Researcher: The target is a minor tail protein from unclassified Caudoviricetes, possibly a single domain of it: MTQRNKPRREPLACTHPSKCDKPRYARKLCQEHYLAAPVIEDPNTAAASRVRHHAKLMADQLQYIDFTAERSGQRIVLTMPNAEDIGLFLSQMGWRLHADEAVMKRSTDADGQPVWVPTDAPDVERREFPIPDLEGRDIPVEALDALEAAVARARARAKDLGVDLSGTPDNAG

The starting minibinder is: SQELVETAQEMGMLYRIASMIKARLEENISRRKRSGKKPSKKDIMLAARATKQIELLSIMLPKVEMKIIEEALS

Backbone model:
């Protein structure tokens, strides 16, 4: 048997020559192949691996930005959805994560939210969302129904609070 | 406002949930391919739905966060 049979409803697939059928992430490639795409010269495989490695390390750290608003003292943790693209860009520009110089590390607060703490702070038991252990388990349709409903409610609340959401695609589309 | 911060925290949580669901579905799809089996149509469809929510949150969340920052600085 030699043929893969992929259903072709509407998603555009990765165009990598390895016959990848993952959904596109960027530049007509899935995320894995996009992050692996050579920006560096072809014969230096070790350098390409180091670029990808640090891109992932920086992206992981960039996912959440923790700061305290000066006037209110309010602690705000911002989520950075484009952290993977930024991490790759920085790594391609020669930025490298120097973990031995870090004074902060990511942790989890009592409510399960990501926070940054000093590197010598005690580790805390990670608390995740109430989704059960996902290894080997099917995702029920109801989980997506609930996710979509929650996203729609959060969108409506943001609009009611005066956030300009123009340019945001429809939930259906 | 506190309501804006709560909304951003909820969107951040939803982003993490959607990302975990997508990653799980893609691992299930990949595992079946490695076993020589046809990927589940259900899993492919659910992954596309999760990807859409990630896309929406990727656009909306920065807009909510910018408004929070603007209010904190004013």

All structures and binding changes here are computational predictions, unconfirmed by measurement.

Is the binder variant Leu25→Ile + Leu46→Phe + Lys67→Leu an improvement over the starting design?

Modeller: No, it's predicted to be on par. In helix 1, Ile25 keeps leucine's contact with target Ile139. In helix 2, Phe46 retains target Val141 and Leu144 but loses Ile139, while Leu67 keeps only Val163. Much the same hydrophobic surface stays covered, and the starting design remains the current lead.

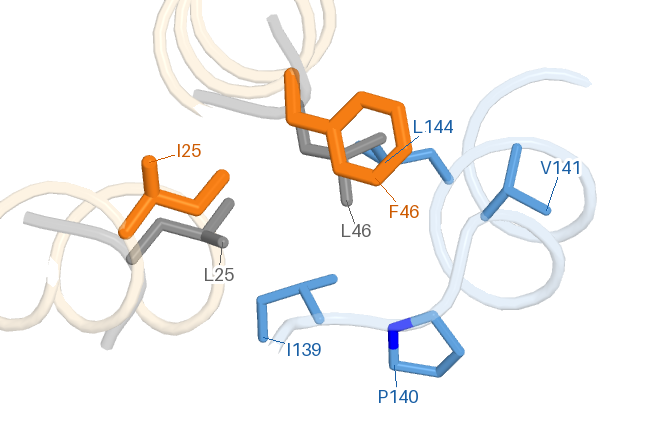
Leu46→Phe and Leu25→Ile near target Ile139, Val141 and Leu144, with old side chains gray, new ones orange and target residues blue. In every panel, a dashed line is a polar contact in that particular model; only those that persist from model to model count as bonds in the text.

Researcher: What's Gly12→Tyr likely to do to binding?

Modeller: Likely enhance it. Glycine in helix 1 only grazes target Thr79. Tyrosine rests against target Gln63, Tyr64, Thr79 and Pro114 and hydrogen-bonds to Gln63, so its ring probably fills vacant space. This variant becomes the current lead.

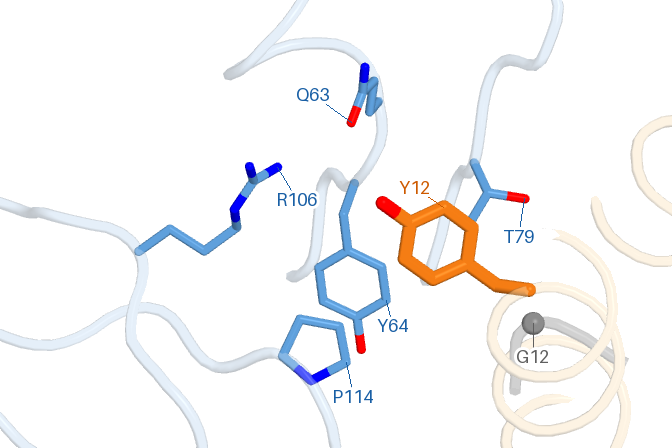
Gly12→Tyr among target Gln63, Tyr64, Thr79 and Pro114.

Researcher: Evaluate Glu6→Phe: better binder, worse binder, or equivalent?

Modeller: Equivalent, by prediction. The ring lies against target Arg157, which this helix 1 glutamate hardly reaches. Losses elsewhere, including binder Gln9's hydrogen bond to target Tyr64, may cancel that gain. Glu6 stays.

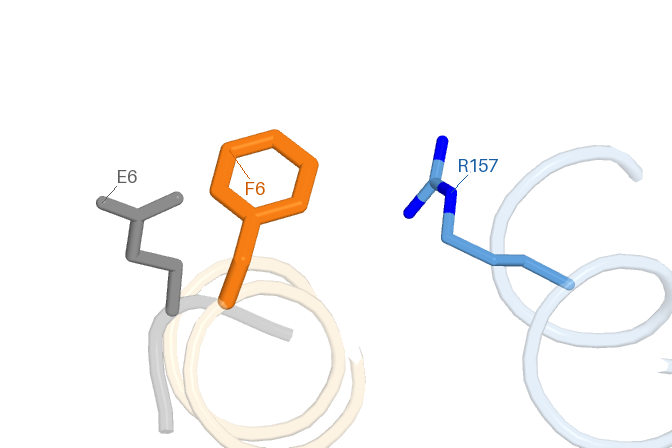
Glu6→Phe beside target Arg157.

Researcher: Is binding preserved in the Arg16→Gln + Arg24→Val + Met60→His variant?

Modeller: Yes, essentially preserved in the model. In helix 1, Gln16 gives up a salt bridge to target Glu128, and Val24 loses a hydrogen bond to the target's Leu134 backbone. In helix 2, His60 keeps methionine's packing and adds hydrogen bonds to target Arg155 and Thr168. These may balance out, and none is kept.

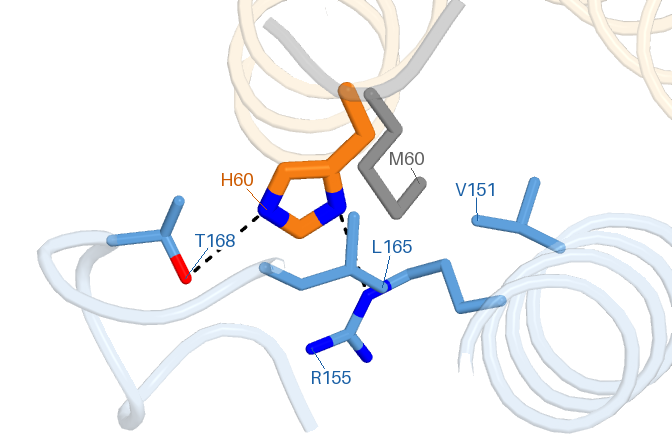
Met60→His near target Arg155, Leu165 and Thr168.

Researcher: Does Glu3→Gln + Leu61→Asp + Glu65→Ala improve on the current lead?

Modeller: No, it's a predicted step backward, so the lead stands. Gln3 in helix 1 still touches target Leu161. In helix 2, Asp61 loses leucine's packing on target Thr79, Ala65 loses glutamate's hydrogen bonds to that residue, and the binder shifts. Releasing this patch may be the cost, but no replacement is isolated.

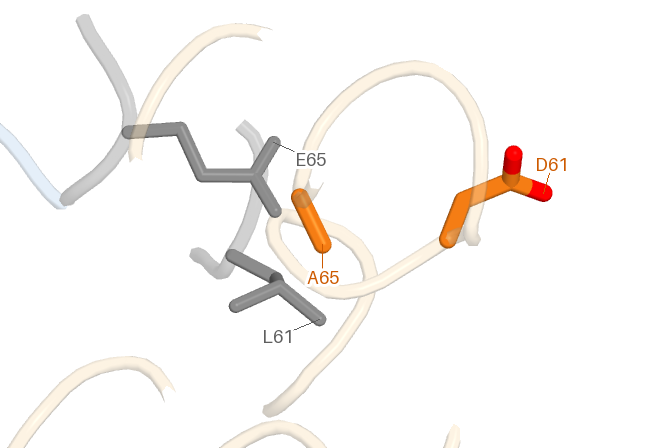
Glu65→Ala and Leu61→Asp, with the old binder laid onto the new pose and no target residue close enough to draw.

Researcher: How is Gln9→Val likely to affect binding?

Modeller: Likely not at all. This helix 1 position trades a hydrogen bond to target Tyr64 for packing against Tyr64, Gln113 and Pro114. Polar and nonpolar contacts seem to serve equally here, and Gln9 stays.

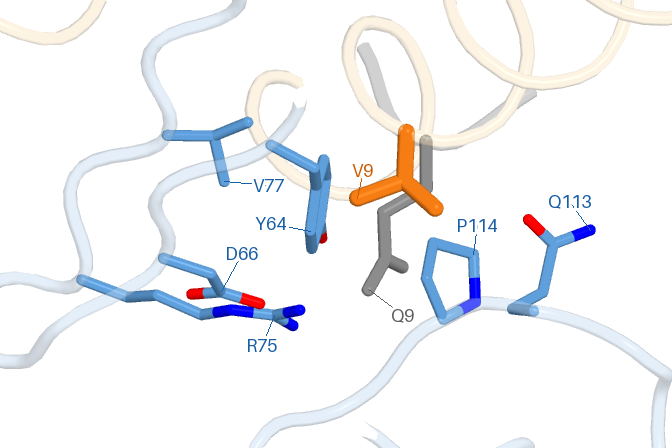
Gln9→Val near target Tyr64, Gln113 and Pro114.

Researcher: Is Glu65→Leu better, worse, or equivalent?

Modeller: Equivalent in the predictions, and not adopted. Leucine loses glutamate's hold on target Leu78 and Thr79, and the binder shifts again. Those contacts therefore look dispensable, which casts some suspicion on the charged Asp61 in the earlier variant.

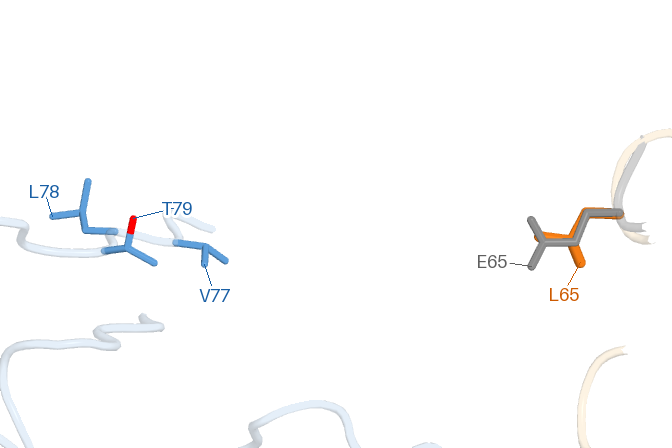
Glu65→Leu near target Val77, Leu78 and Thr79.

Researcher: Does binding hold up with Thr7→Trp + Arg16→Lys + Met20→His?

Modeller: Yes, it's predicted to be essentially preserved. All lie in helix 1. Trp7 exchanges threonine's hydrogen bond to target Arg157 for packing on Arg153, Ala154 and Arg157. Lys16 trades the salt bridge to target Glu128 for contact with Phe129, and His20 touches Ile131 as methionine does. These look like even swaps, and the lead is unchanged.

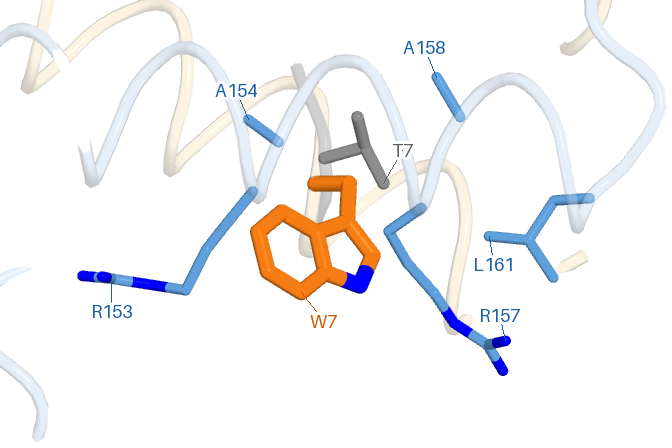
Thr7→Trp alongside target Arg153, Ala154 and Arg157.

Researcher: Is Thr7→Lys an improvement over the current lead?

Modeller: No, it's modelled as on par. Lysine lies against target Arg157 without threonine's hydrogen bond, and that arginine's salt bridge moves from binder Glu10 to Glu3. Position 7 appears tolerant, and threonine stays.

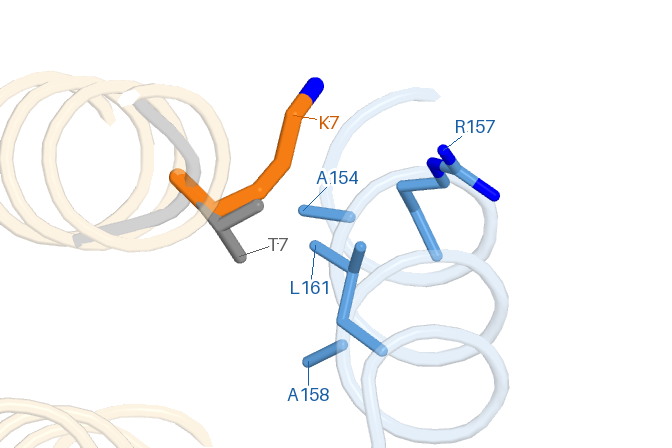
Thr7→Lys near target Arg157 and Ala158.

Researcher: What's Ile59→Lys likely to do?

Modeller: Likely nothing to binding. Isoleucine in helix 2 rests on target Thr168 and Pro169, which lysine only skims. Binder Lys63 picks up Thr168, perhaps compensating. Ile59 is retained.

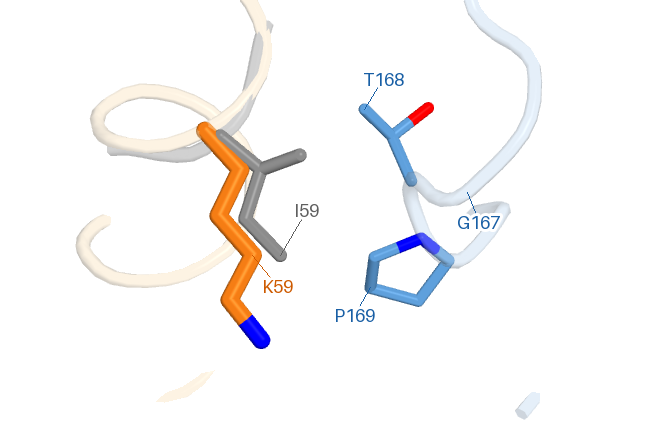
Ile59→Lys beside target Thr168 and Pro169.

Researcher: Evaluate Ala8→Met + Arg24→His + Arg49→Pro: better, worse, or equivalent?

Modeller: A worse binder, by prediction, and set aside. In helix 1, Met8 hardly reaches target Val77, like alanine, and His24 keeps the hydrogen bond to the target's Leu134 backbone. Pro49 loses arginine's salt bridges to target Asp145 and Glu148 and its packing on Leu144. Proline can also distort helix 2, making it the likeliest cause, though it isn't tested alone.

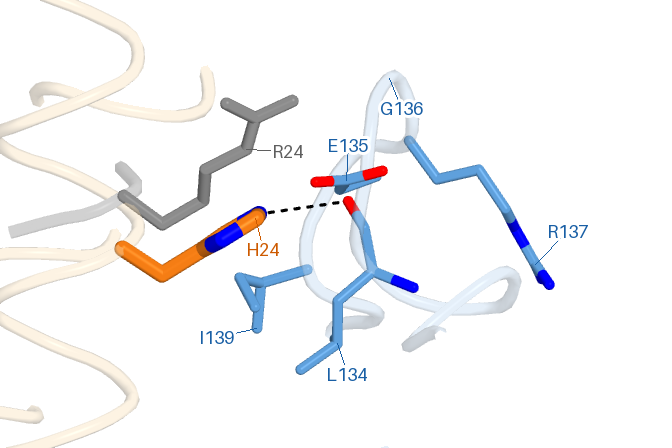
Arg24→His near target Leu134, Glu135 and Ile139.

Researcher: Is binding preserved with Ile21→Tyr + Arg24→Gln + Met60→Tyr?

Modeller: Preserved and improved, according to the predictions. Ile21 in helix 1 only brushes the target, whereas Tyr21 settles against its Leu134, Ile139, Ala143, Leu144 and Leu147. Gln24 keeps target Ile139 but loses the backbone hydrogen bond. Tyr60 gives up methionine's packing on target Leu165 and Thr168 while hydrogen-bonding to Arg155 and the Pro169 backbone. Fuller hydrophobic packing and new polar contacts could both help, but their shares are unknown. All three enter the current lead.

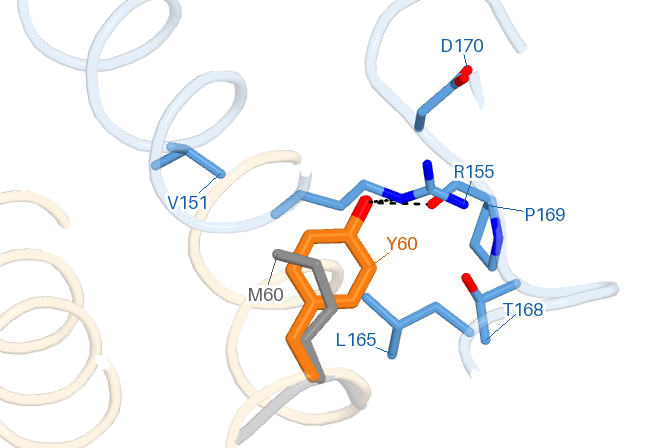
Met60→Tyr near target Arg155 and Pro169, with the old binder laid onto the new pose.

Researcher: Does Tyr21→Trp + Lys33→Pro + Gln53→Ser improve on that?

Modeller: No, it's a step backward in the model, and the lead stands. Trp21 keeps most of tyrosine's contacts but loses target Leu134. In helix 2, the shorter Ser53 retains target Leu147 but loses Glu148, Val151 and the hydrogen bond to Asn171. Position 33 makes no lasting contact either way, though proline could disturb helix 1. Any of these might contribute.

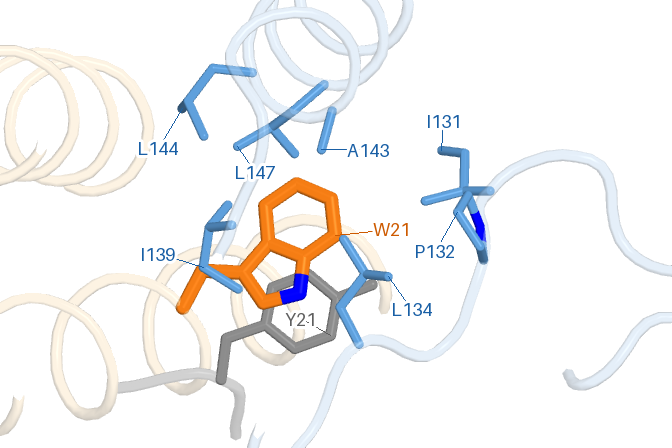
Tyr21→Trp among target Leu134, Ile139, Ala143, Leu144 and Leu147.

Researcher: What's the likely effect of Tyr21→Trp + Arg49→Phe + Lys52→Arg on binding?

Modeller: Likely to diminish it, so none is kept. Trp21 touches the same target residues as tyrosine, but binder Ala18, Gln24 and Leu46 lose contacts, perhaps through crowding. Phe49 packs against target Leu144 and Glu148 but cannot form arginine's salt bridges. In helix 2, Arg52 hydrogen-bonds to the backbone of target Asp170, a residue lysine only grazes. Both Trp21 and the lost charge are plausible causes.

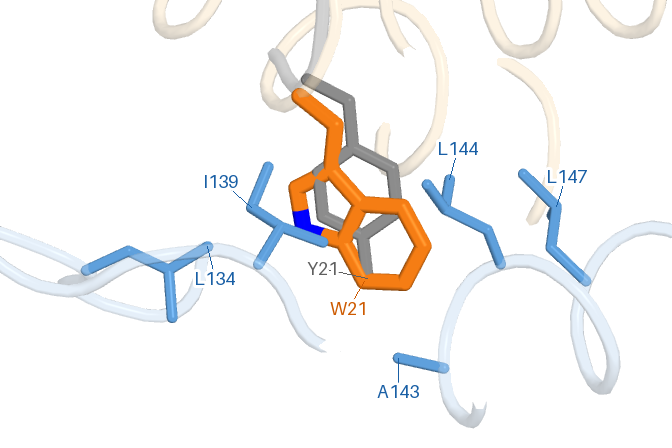
Tyr21→Trp near target Leu134, Ile139 and Leu147, with the old binder laid onto the new pose.

Researcher: Does Lys42→Thr make a better, worse, or equivalent binder?

Modeller: An equivalent one, as computed. Lysine in helix 2 skims target Ile139, Pro140 and Val141, and threonine skims only Val141. There seems little to lose, and Lys42 stays.

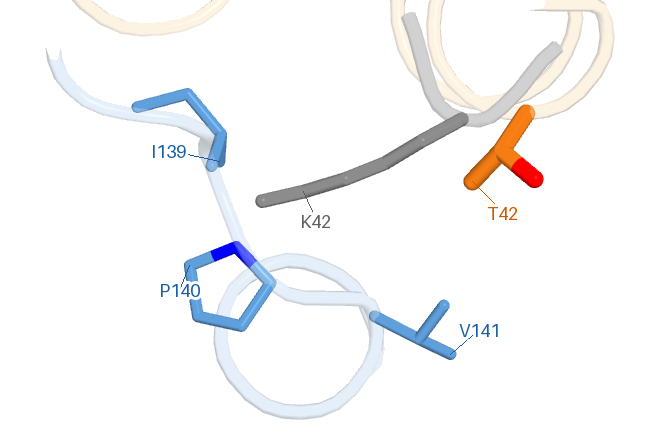
Lys42→Thr near target Ile139, Pro140 and Val141.

Researcher: Is binding preserved with Ala48→Met?

Modeller: Yes, it's expected to be essentially preserved. Alanine in helix 2 has no stable target contact, while methionine reaches target Gln31 and Glu32. Binder Lys22 and Glu26 also gain hydrogen bonds to target Tyr25. The contacts don't explain why this brings no benefit. Ala48 stays.

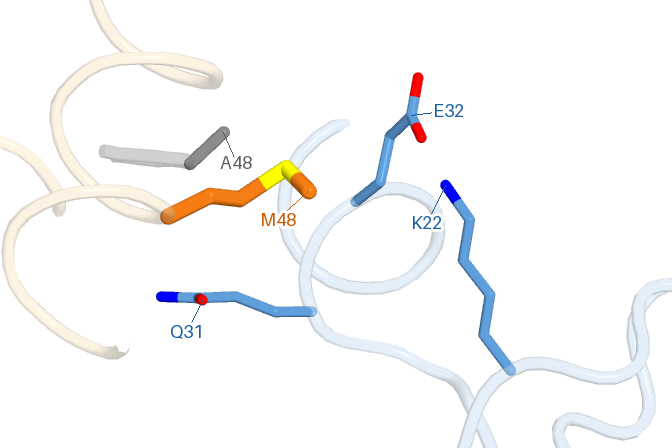
Ala48→Met near target Lys22, Gln31 and Glu32.

Researcher: Is Glu55→Ser an improvement over the current lead?

Modeller: No, it's predicted to be on par, and Glu55 stays. Neither side chain holds a target contact from this helix 2 position, which probably explains the tolerance.

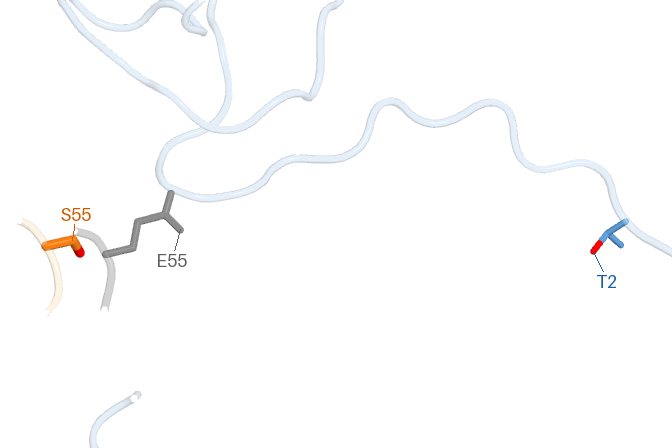
Glu55→Ser with target Thr2.

Researcher: Which design is best overall, and what does this target want?

Modeller: The best carries Gly12→Tyr + Ile21→Tyr + Arg24→Gln + Met60→Tyr. It is predicted to bind far better than the start, with a confidently modelled interface: SQELVETAQEMYMLYRIASMYKAQLEENISRRKRSGKKPSKKDIMLAARATKQIELLSIYLPKVEMKIIEEALS

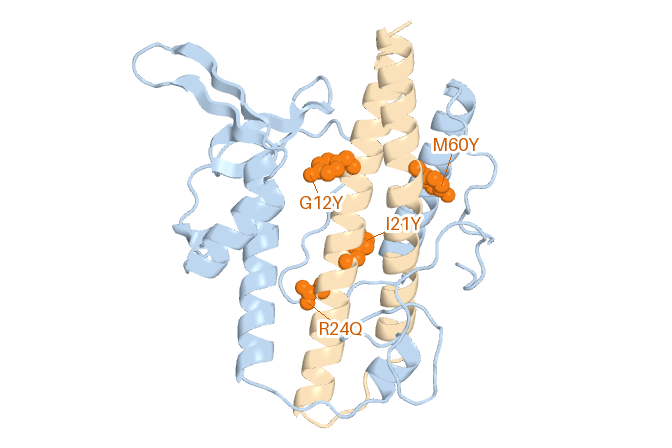
The final complex, with the target pale blue, the binder pale orange and side chains that differ from the start as orange spheres.

Modeller: The predictions favor a hydrophobic core, with binder Leu14, Ala18, Tyr21, Leu25, Leu46 and Leu57 covering target Ile139, Leu144, Leu147 and Val151. They favor tyrosine at binder position 12, against target Gln63, the only gain traced to a single replacement. Tyr21 and Tyr60, which pairs with target Arg155, are favored together with Gln24.

Around that core, they favor keeping binder Arg49 opposite the acidic Asp145 and Glu148, and Gln53 long and polar enough to reach target Asn171. Binder positions 6, 7, 9, 42, 48, 55, 59 and 65 tolerate the replacements tried, and extra contacts there bring no predicted gain. Helical prolines, Trp21, Phe49, Ser53 and Asp61 are best treated with caution, although each appears only alongside other replacements in variants predicted to bind worse.